The target was GTP:adenosylcobinamide-phosphate guanylyltransferase from Acidilobus.

Target sequence: MSGPRFEVALVMAGGKGTRLWGPSKPFVEVCGLPLLEHVVRPASEVSRRVLIALSQDGLAWARSLSLPPNASLVVTNGAGYEADIGLMLETIRARPLITLPGDLVGLTPDMLLWLAERSAGLEEPVVSVVDRGRYVGISVFKDSRPGPWVDVNVEWGLVNVNTPEDYGEAFARCRPA

Starting minibinder: SLQAKAESLALGVLYSEDFEEDFSEAKRIIEKILVERGDFAEYIRIRNRMNELYQTLKAIREQ

Folding the sequences together gives this model.
């Protein structure tokens, strides 16, 4: 298989971090990497471009990132998650587009490749990932307009880092035995 | 509002005999309206709310 499976990976990292670390949250290290890089790195392996949506406040920490050549930063309007991602989806026309949270640990390129193939085989233009019964913030958009959505159930065991307990779970997931 | 309609339809399914099928029907009703409107911010907001309600209602039923 050659070439990227997604035209754009949109990584949403503009949250306030009110439950943990405030605006610096995407940049806190887990297993030796900034939290954000746990998503950006696998996304960059399977996508033509990676766009990282940060708040203005979060931009102050961006110098700590080691970004792949196909990744770039975009500063959001700070209008809330739904408004910010909605504007990005309207502005970015390239498809297929995958949206990813900036606080996810355990993601691999193989998971994203599988999802690209799985979503391409579904009729619905929007695919949401449910991991161990929980929405993890991953969606695939195959059409430039809103459309019906369908869930894909997986057993990946990804961790969204929002609390100190999540942080501990994330370390367990990414540290080799 | 469309969000209020989505919430009303979803909550009405809480104790239905076939929860999965009836929630899917509520979702289909809302999806049709969202597609007609074509507003991504509204789409994301309402999809996220319906997904949240699905999880909450499923958890309540499993008690």
């Amino acid at each position: 298989m050659s070439g990227p499976r997604f035209e754009v990976a949109l990584v949403m990292a503009g949250g306030k971090g009110t439950r943990l670390w405030g605006p610096s949250k995407p940049f806190v290290e887990v297993c030796g990497l900034p939290l954000l890089e746990h998503v950006v790195r696998p996304a960059s392996e399977v996508s033509r471009r990676v766009l990282i949506a940060l708040s203005q406040d979060g931009l102050a920490w961006a110098r700590s990132l080691s970004l792949p050549p196909n990744a770039s930063l975009v500063v959001t309007n700070g209008a809330g998650y739904e408004a910010d991602i909605g504007l990005m989806l309207e502005t970015i026309r390239a498809r297929p587009l995958i949206t990813l949270p900036g606080d996810l640990v355990g993601l691999t390129p193989d998971m994203l490749l599988w999802l690209a193939e799985r979503s391409a085989g579904l009729e619905e233009p929007v695919v949401s990932v449910v991991d161990r019964g929980r929405y993890v913030g991953i969606s695939v958009f195959k059409d430039s307009r809103p459309g019906p959505w369908v869930d894909v159930n997986v057993e990946w065991g990804l961790v969204n880092v929002n609390t100190p307990e999540d942080y501990g779970e994330a370390f367990a997931r990414c540290r080799p035995a | 509002s469309l969000q209020a309609k989505a919430e009303s339809l979803a909550l009405g399914v809480l104790y239905s005999e076939d929860f999965e099928e009836d929630f899917s029907e509520a979702k289909r009703i809302i999806e049709k309206i969202l597609v007609e409107r074509g507003d991504f911010a509204e789409y994301i907001r309402i999809r996220n709310r319906m997904n949240e309600l699905y999880q909450t209602l499923k958890a309540i039923r499993e008690q």

Every structure and every effect on binding here came from computer prediction, and none was measured.

## Mutant 1: F40K, N51L

We begin with F40K and N51L, which made the modelled interaction far weaker than in the starting design, our first template. On the binder's third helix, Phe40 had nestled among target residues including Leu89, Phe141 and Pro146, while Asn51 hydrogen-bonded to the target's Trp149. The mutant had no reliable binding pose. Putting a charge into that greasy pocket was plausibly costly, though the two mutations were not separated.

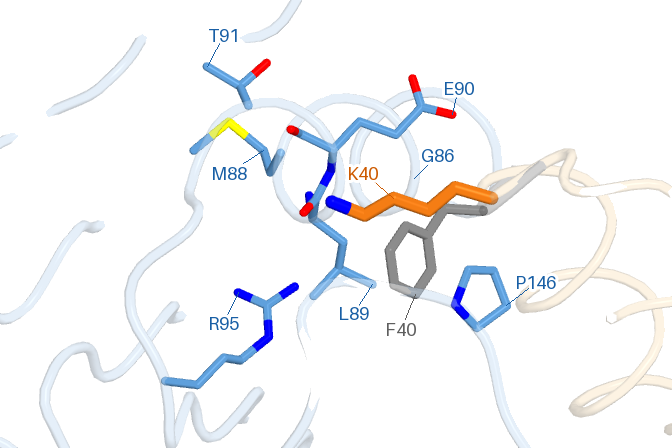
F40K laid onto the template's pose, with the old side chain gray, the new one orange, and target residues including Leu89, Glu90 and Pro146 blue. The close-ups each come from a single predicted structure, whose polar contacts are dashed; the text goes by what most predictions agree on, which may be fewer bonds.

## Mutant 2: F40N, Y54V

With F40N and Y54V, predicted affinity was far lower, and no convincing complex formed. The binder's Tyr54 had only grazed the target's Tyr135, so suspicion fell on position 40, where a small, polar asparagine could hardly replace the packing of an aromatic ring.

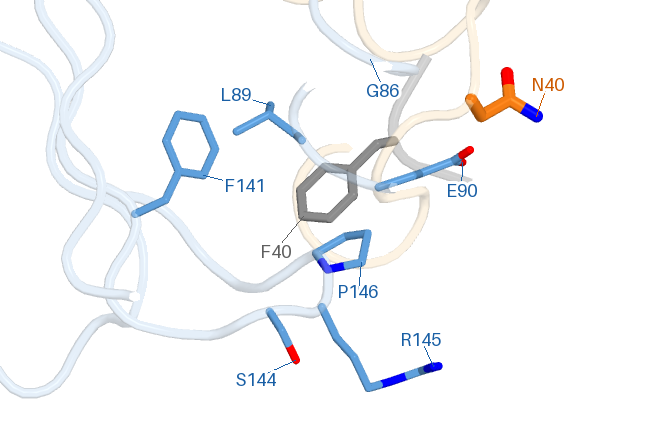
F40N laid onto the template's pose, among target residues Leu89, Phe141 and Pro146.

## Mutant 3: E31N, A41D

E31N with A41D was predicted to be severely damaging, leaving the binder's placement uncertain. Glu31, on its second helix, had rested against the target's Pro148 and Trp149 and hydrogen-bonded to the Trp149 backbone. Asparagine may have been too short for that job. Meanwhile, the new aspartate at 41 risked repulsion from the target's nearby Glu82 and Glu90.

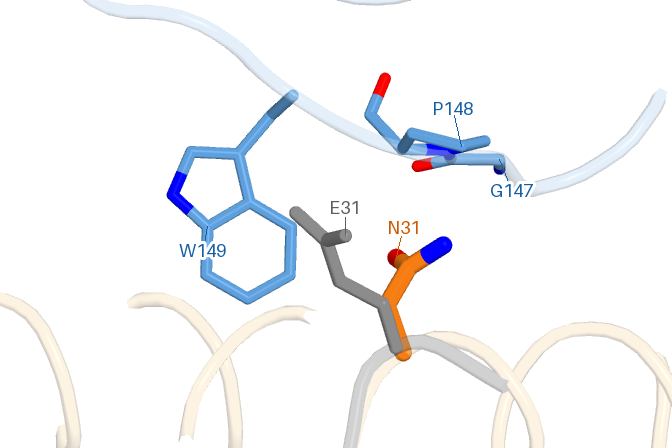
E31N beside target residues Gly147, Pro148 and Trp149.

## Mutant 4: E31I, L34Y

The modelled interaction got much weaker with E31I and L34Y, both on the second helix. Here we did have a pose to inspect. Both new side chains lay against the target's Trp149, which binder Leu34 had only brushed. But binder positions 27, 31 and 51 all lost their hydrogen bonds to Trp149, and Arg47 lost its bond to target Ser128. The new packing, and a new salt bridge from binder Lys27 to target Asp151, apparently could not compensate.

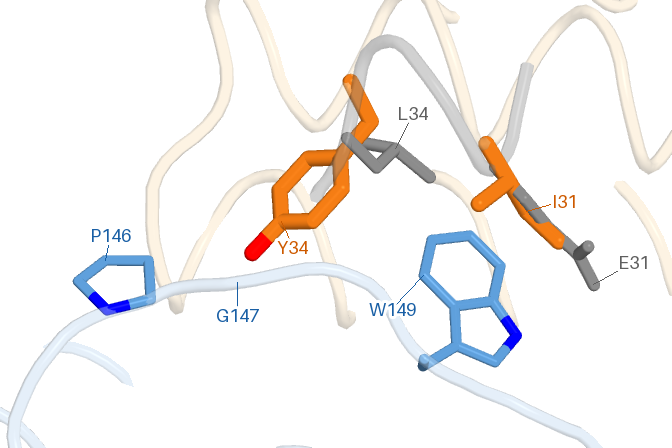
E31I and L34Y near target Pro146, Gly147 and Trp149, with the old binder laid onto the new pose.

## Mutant 5: Y43W, R47K

Next came Y43W and R47K, and predicted affinity was much lower. On the binder's third helix, Tyr43 had fitted against target Pro146, Gly147 and Trp149, hydrogen-bonding to the Gly147 backbone, while Arg47 bonded to the target's Ser128 and Ser139. No dependable pose remained. Lysine can still donate hydrogen bonds, so the bulkier tryptophan, lacking tyrosine's hydroxyl, seemed the likelier problem.

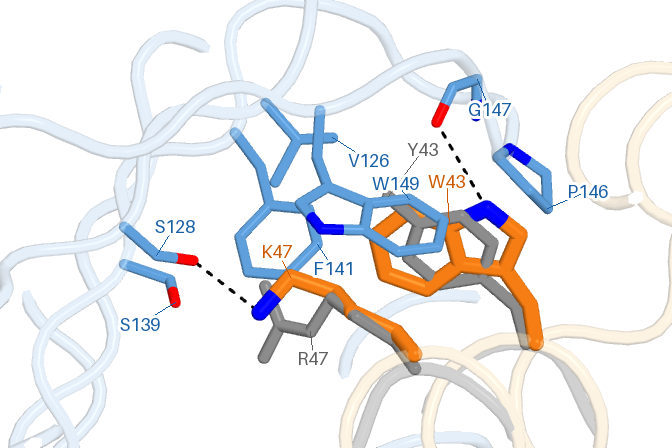
Y43W and R47K with target residues Ser128, Ser139, Gly147 and Trp149.

## Mutant 6: D39T, R47A

Combining D39T with R47A made the modelled interaction far weaker, with no settled binding mode. Removing the binder's loop residue Asp39 might have eased repulsion from the target's Glu90. Alanine at 47, however, could neither bond to the two target serines nor cover much of Trp149, which probably outweighed any relief.

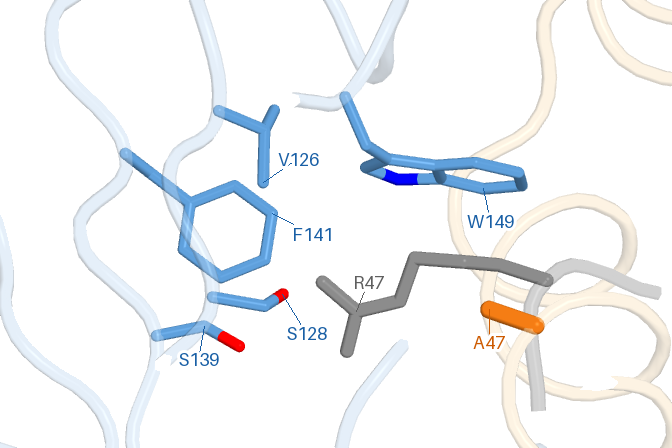
R47A facing target residues Ser128, Ser139 and Trp149.

## Mutant 7: E31Y, V35S

E31Y and V35S were predicted to be highly damaging, and the binder could not be placed reliably. Its Glu31 and Val35 had together held the target stretch from Gly147 to Trp149. Tyrosine may have been too bulky to reproduce glutamate's bond to that backbone, while serine offered less nonpolar surface than valine.

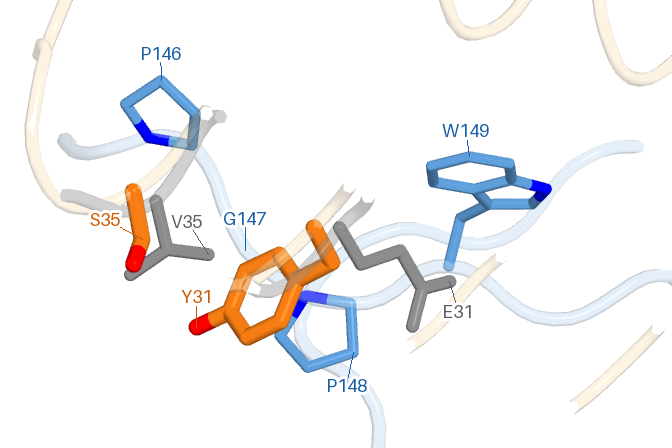
E31Y and V35S along target residues Pro146 to Trp149.

## Mutant 8: Y43T, Q55V

Predicted affinity fell sharply with Y43T and Q55V, and no trustworthy pose emerged. Both original binder side chains had hydrogen-bonded to target backbone, Tyr43 at Gly147 and Gln55 at Gly133. Threonine was probably too short to stand in for tyrosine, and valine had no polar group to offer.

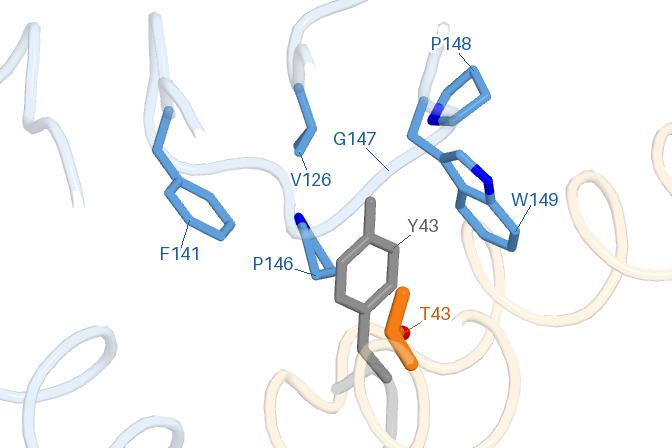
Y43T near target residues Pro146, Gly147 and Trp149.

## Mutant 9: N48D, Q55Y

With N48D and Q55Y on the third helix, the modelled interaction got stronger. Binder Tyr55 gave up the bond to target Gly133 but still leaned on Tyr135, while Asp48, like the asparagine before it, hardly met the target. Elsewhere, binder Tyr43 gained packing against target Val126 and Asn51 a hydrogen bond to target Tyr135, although Phe40 lost its backbone bond to target Glu90.

A broader aromatic surface at 55 may have helped, but we cannot credit either mutation alone. Both were carried into the new template.

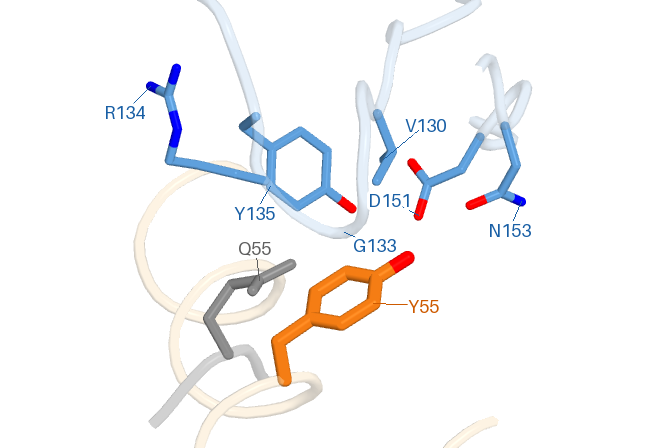
Q55Y among target residues Val130, Gly133, Tyr135 and Asn153.

## Mutant 10: A41L, R47E

Against this new template, A41L and R47E gave far lower predicted affinity and no credible complex. The binder's Ala41 had sat close to the target helix bearing Glu82, Ala83 and Gly86, perhaps leaving little room for leucine. Glutamate at 47 reversed the charge and could not donate hydrogen bonds to the target serines as arginine could.

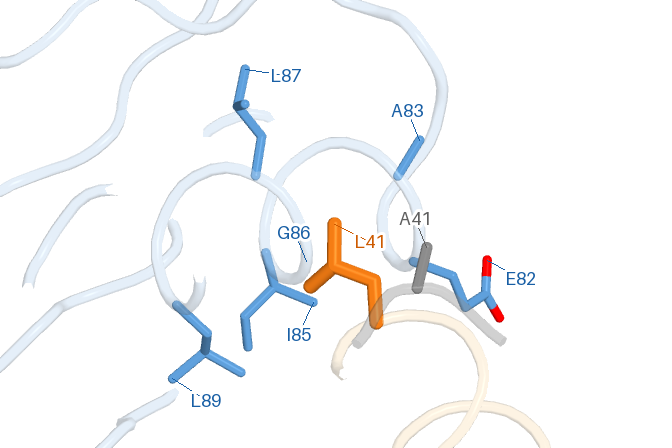
A41L laid onto the template's pose, beside target Glu82, Ala83 and Gly86.

## Mutant 11: E31K, R47F

The pairing of E31K and R47F was predicted to be very damaging, with the pose left unresolved. Binder Glu31 and Arg47 had each combined packing against target Trp149 with hydrogen bonding. Lysine flipped the charge at one site and phenylalanine removed the polar tip at the other, so either could have been responsible.

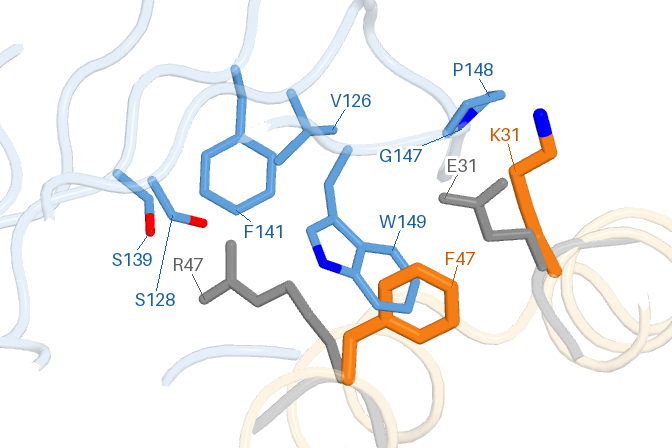
R47F and E31K laid onto the template's pose, near target Ser128, Ser139, Pro148 and Trp149.

## Mutant 12: Y43I, Y55D

Replacing two tyrosines, through Y43I and Y55D, left the modelled interaction much weaker and its geometry uncertain. Isoleucine could not supply the hydroxyl that had reached the target's Gly147. Aspartate took away the ring lying against target Tyr135, and may also have been repelled by the target's Asp151.

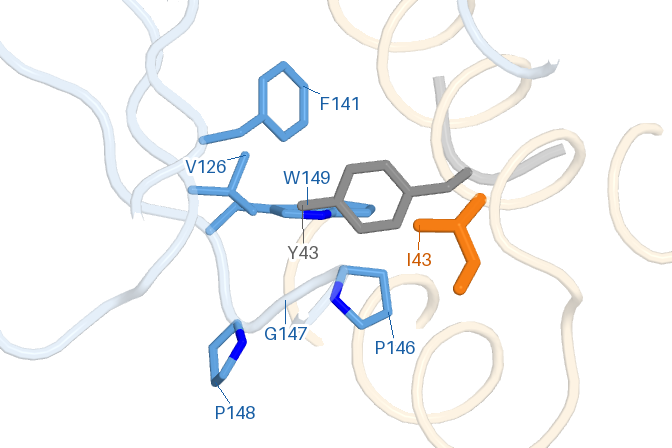
Y43I with target residues Val126, Pro146, Gly147 and Trp149.

## Mutant 13: K27V, N51M

For K27V with N51M, predicted affinity was far lower, and no firm pose was found. Lys27, on the binder's second helix, had lain along target Trp149 and bonded to its backbone, a reach that valine probably lacked. Methionine at 51 gave up asparagine's bonds to target Tyr135 and Trp149, and its extra length may have crowded them.

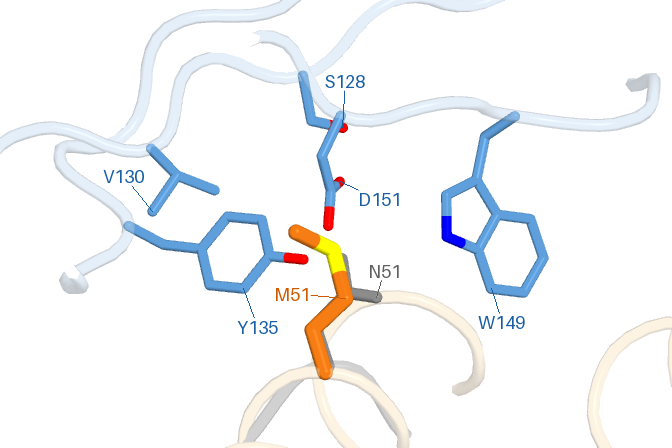
N51M laid onto the template's pose, near target Tyr135, Trp149 and Asp151.

## Mutant 14: R45L, N51T

R45L and N51T, both on the third helix, were predicted to be advantageous. Binder Leu45 rested against target Glu82, as arginine had. Thr51 lost both of asparagine's hydrogen bonds and only skimmed the target, so the direct contacts did not explain the gain.

Now consider the neighbours. Binder Arg47 gained a hydrogen bond to target Tyr135, Asp48 settled against that same ring, and Tyr55 shifted from it to target Gly133. Perhaps the compact threonine allowed this rearrangement, though it was never tested alone. This mutant became the template.

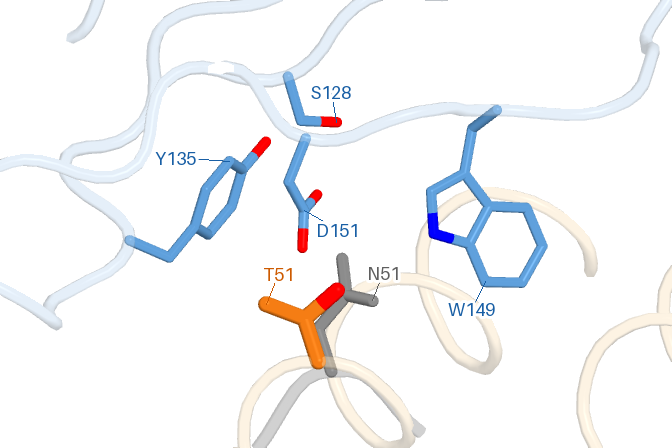
N51T beside target residues Tyr135, Trp149 and Asp151.

## Mutant 15: R47F, Y55F

The modelled interaction became far weaker with R47F and Y55F, and the binder had no clear placement. In the template, Arg47 bonded to target Ser128, Tyr135 and Ser139, and Tyr55 to target Asn153. Phenylalanine could make none of these bonds, suggesting that this surface needed polar tips as well as bulk.

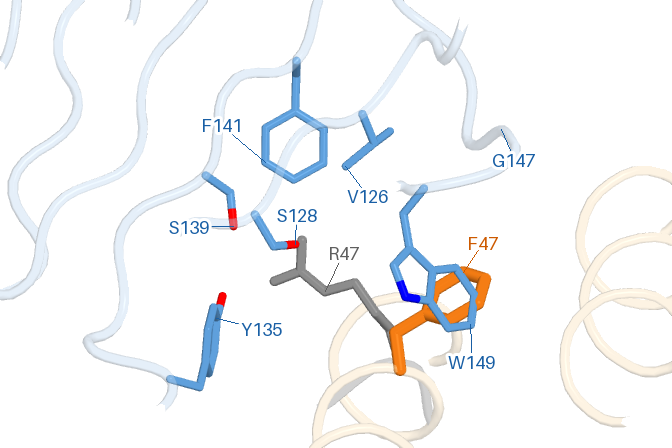
R47F laid onto the template's pose, facing target Ser128, Tyr135, Ser139 and Trp149.

## Mutant 16: L34T, V35S

Back on the second helix, L34T and V35S were predicted to be strongly damaging. Binder Leu34 had lightly touched target Pro146 and Trp149, and Val35 had sat against target Gly147. Such modest contacts hardly explained the loss of a reliable pose. The smaller, polar replacements may also have loosened the binder's own helix packing.

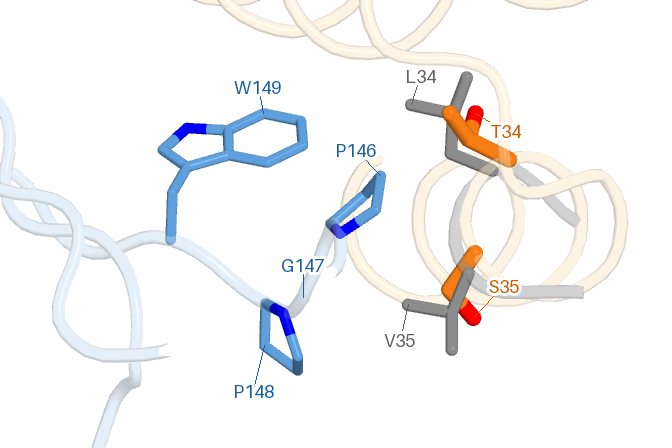
V35S and L34T laid onto the template's pose, along target Pro146 to Trp149.

## Mutant 17: I44R, M50V

I44R and M50V brought a large drop in predicted affinity, without a well-defined complex. From the binder's third helix, Ile44 had tucked against target Ile85, Leu89 and Phe141, a hydrophobic patch likely to resist a long, charged arginine. Shortening Met50 may also have withdrawn support from the target's Trp149.

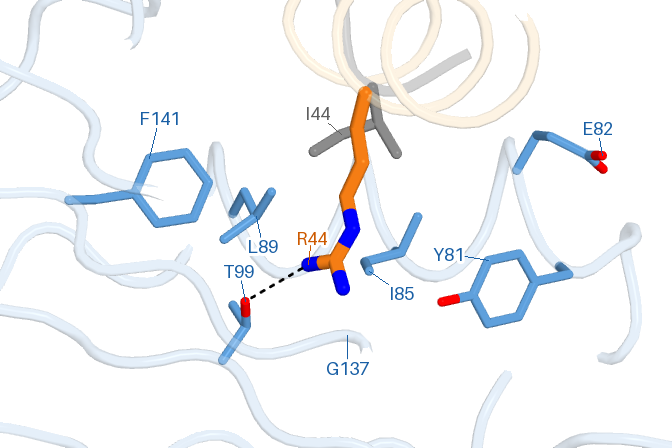
I44R among target residues Ile85, Leu89 and Phe141.

## Mutant 18: R47K, Y54K

With R47K and Y54K, predicted affinity was higher. Binder Lys47 kept the bonds to target Ser128 and Ser139 and the contact with Trp149, adding packing against Val126 but losing the bond to Tyr135. Binder Lys54 formed a salt bridge with target Asp151, where tyrosine had made no lasting contact. The binder's Asp48 now hydrogen-bonded to target Tyr135, while Thr51 leaned on that ring and bonded to target Trp149.

Recall that R47K had fared badly alongside Y43W, which now pointed more firmly at the tryptophan. The salt bridge plausibly helped here, though its share was not isolated. Both mutations were kept.

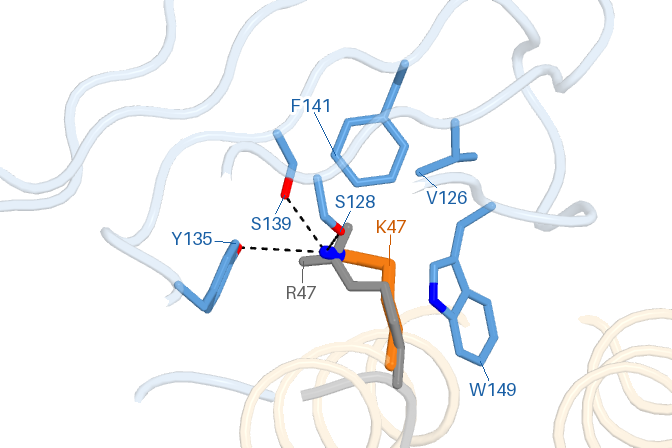
R47K with target residues Val126, Ser128, Ser139 and Trp149.

## The design and its target

Mutant 18 was the best overall, carrying R45L, R47K, N48D, N51T, Y54K and Q55Y, with a modelled interaction far stronger than at the start and a confidently predicted interface.

Final sequence: SLQAKAESLALGVLYSEDFEEDFSEAKRIIEKILVERGDFAEYILIKDRMTELKYTLKAIREQ

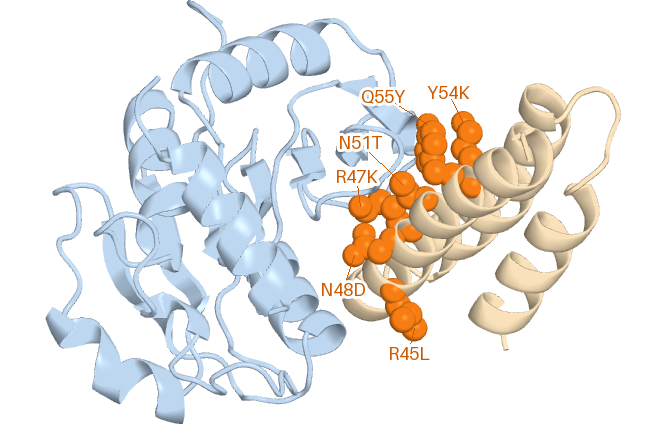
The whole final complex, with the target pale blue, the binder pale orange, and side chains that differ from the start as orange spheres.

So what did this target want? The predictions favored a hydrophobic anchor, with binder Phe40 and Ile44 against target Leu89 and Phe141. They also favored a grip on the target's Pro146 to Trp149 stretch, where binder Lys27, Glu31 and Tyr43 combined packing with hydrogen bonds to the backbone, supported by nonpolar Val35 and Met50.

Further along the third helix, they favored a long, positive hydrogen-bond donor at 47, lysine or arginine, reaching target Ser128 and Ser139. Compact polar residues at 48 and 51 suited target Tyr135 and Trp149. Lysine at 54 paired with target Asp151, and tyrosine at 55 offered both a ring for packing and a hydroxyl for target Asp151 and Asn153. Leucine was acceptable at 45.

The predictions disfavored mutants with polar or charged residues at 40 or 44, larger ones at 41, replacements for Lys27, Glu31 or Tyr43, small polar residues at 34 and 35, no donor at 47, or long hydrophobic ones at 51. Because every mutant carried two mutations, each of these single-position preferences remained an inference.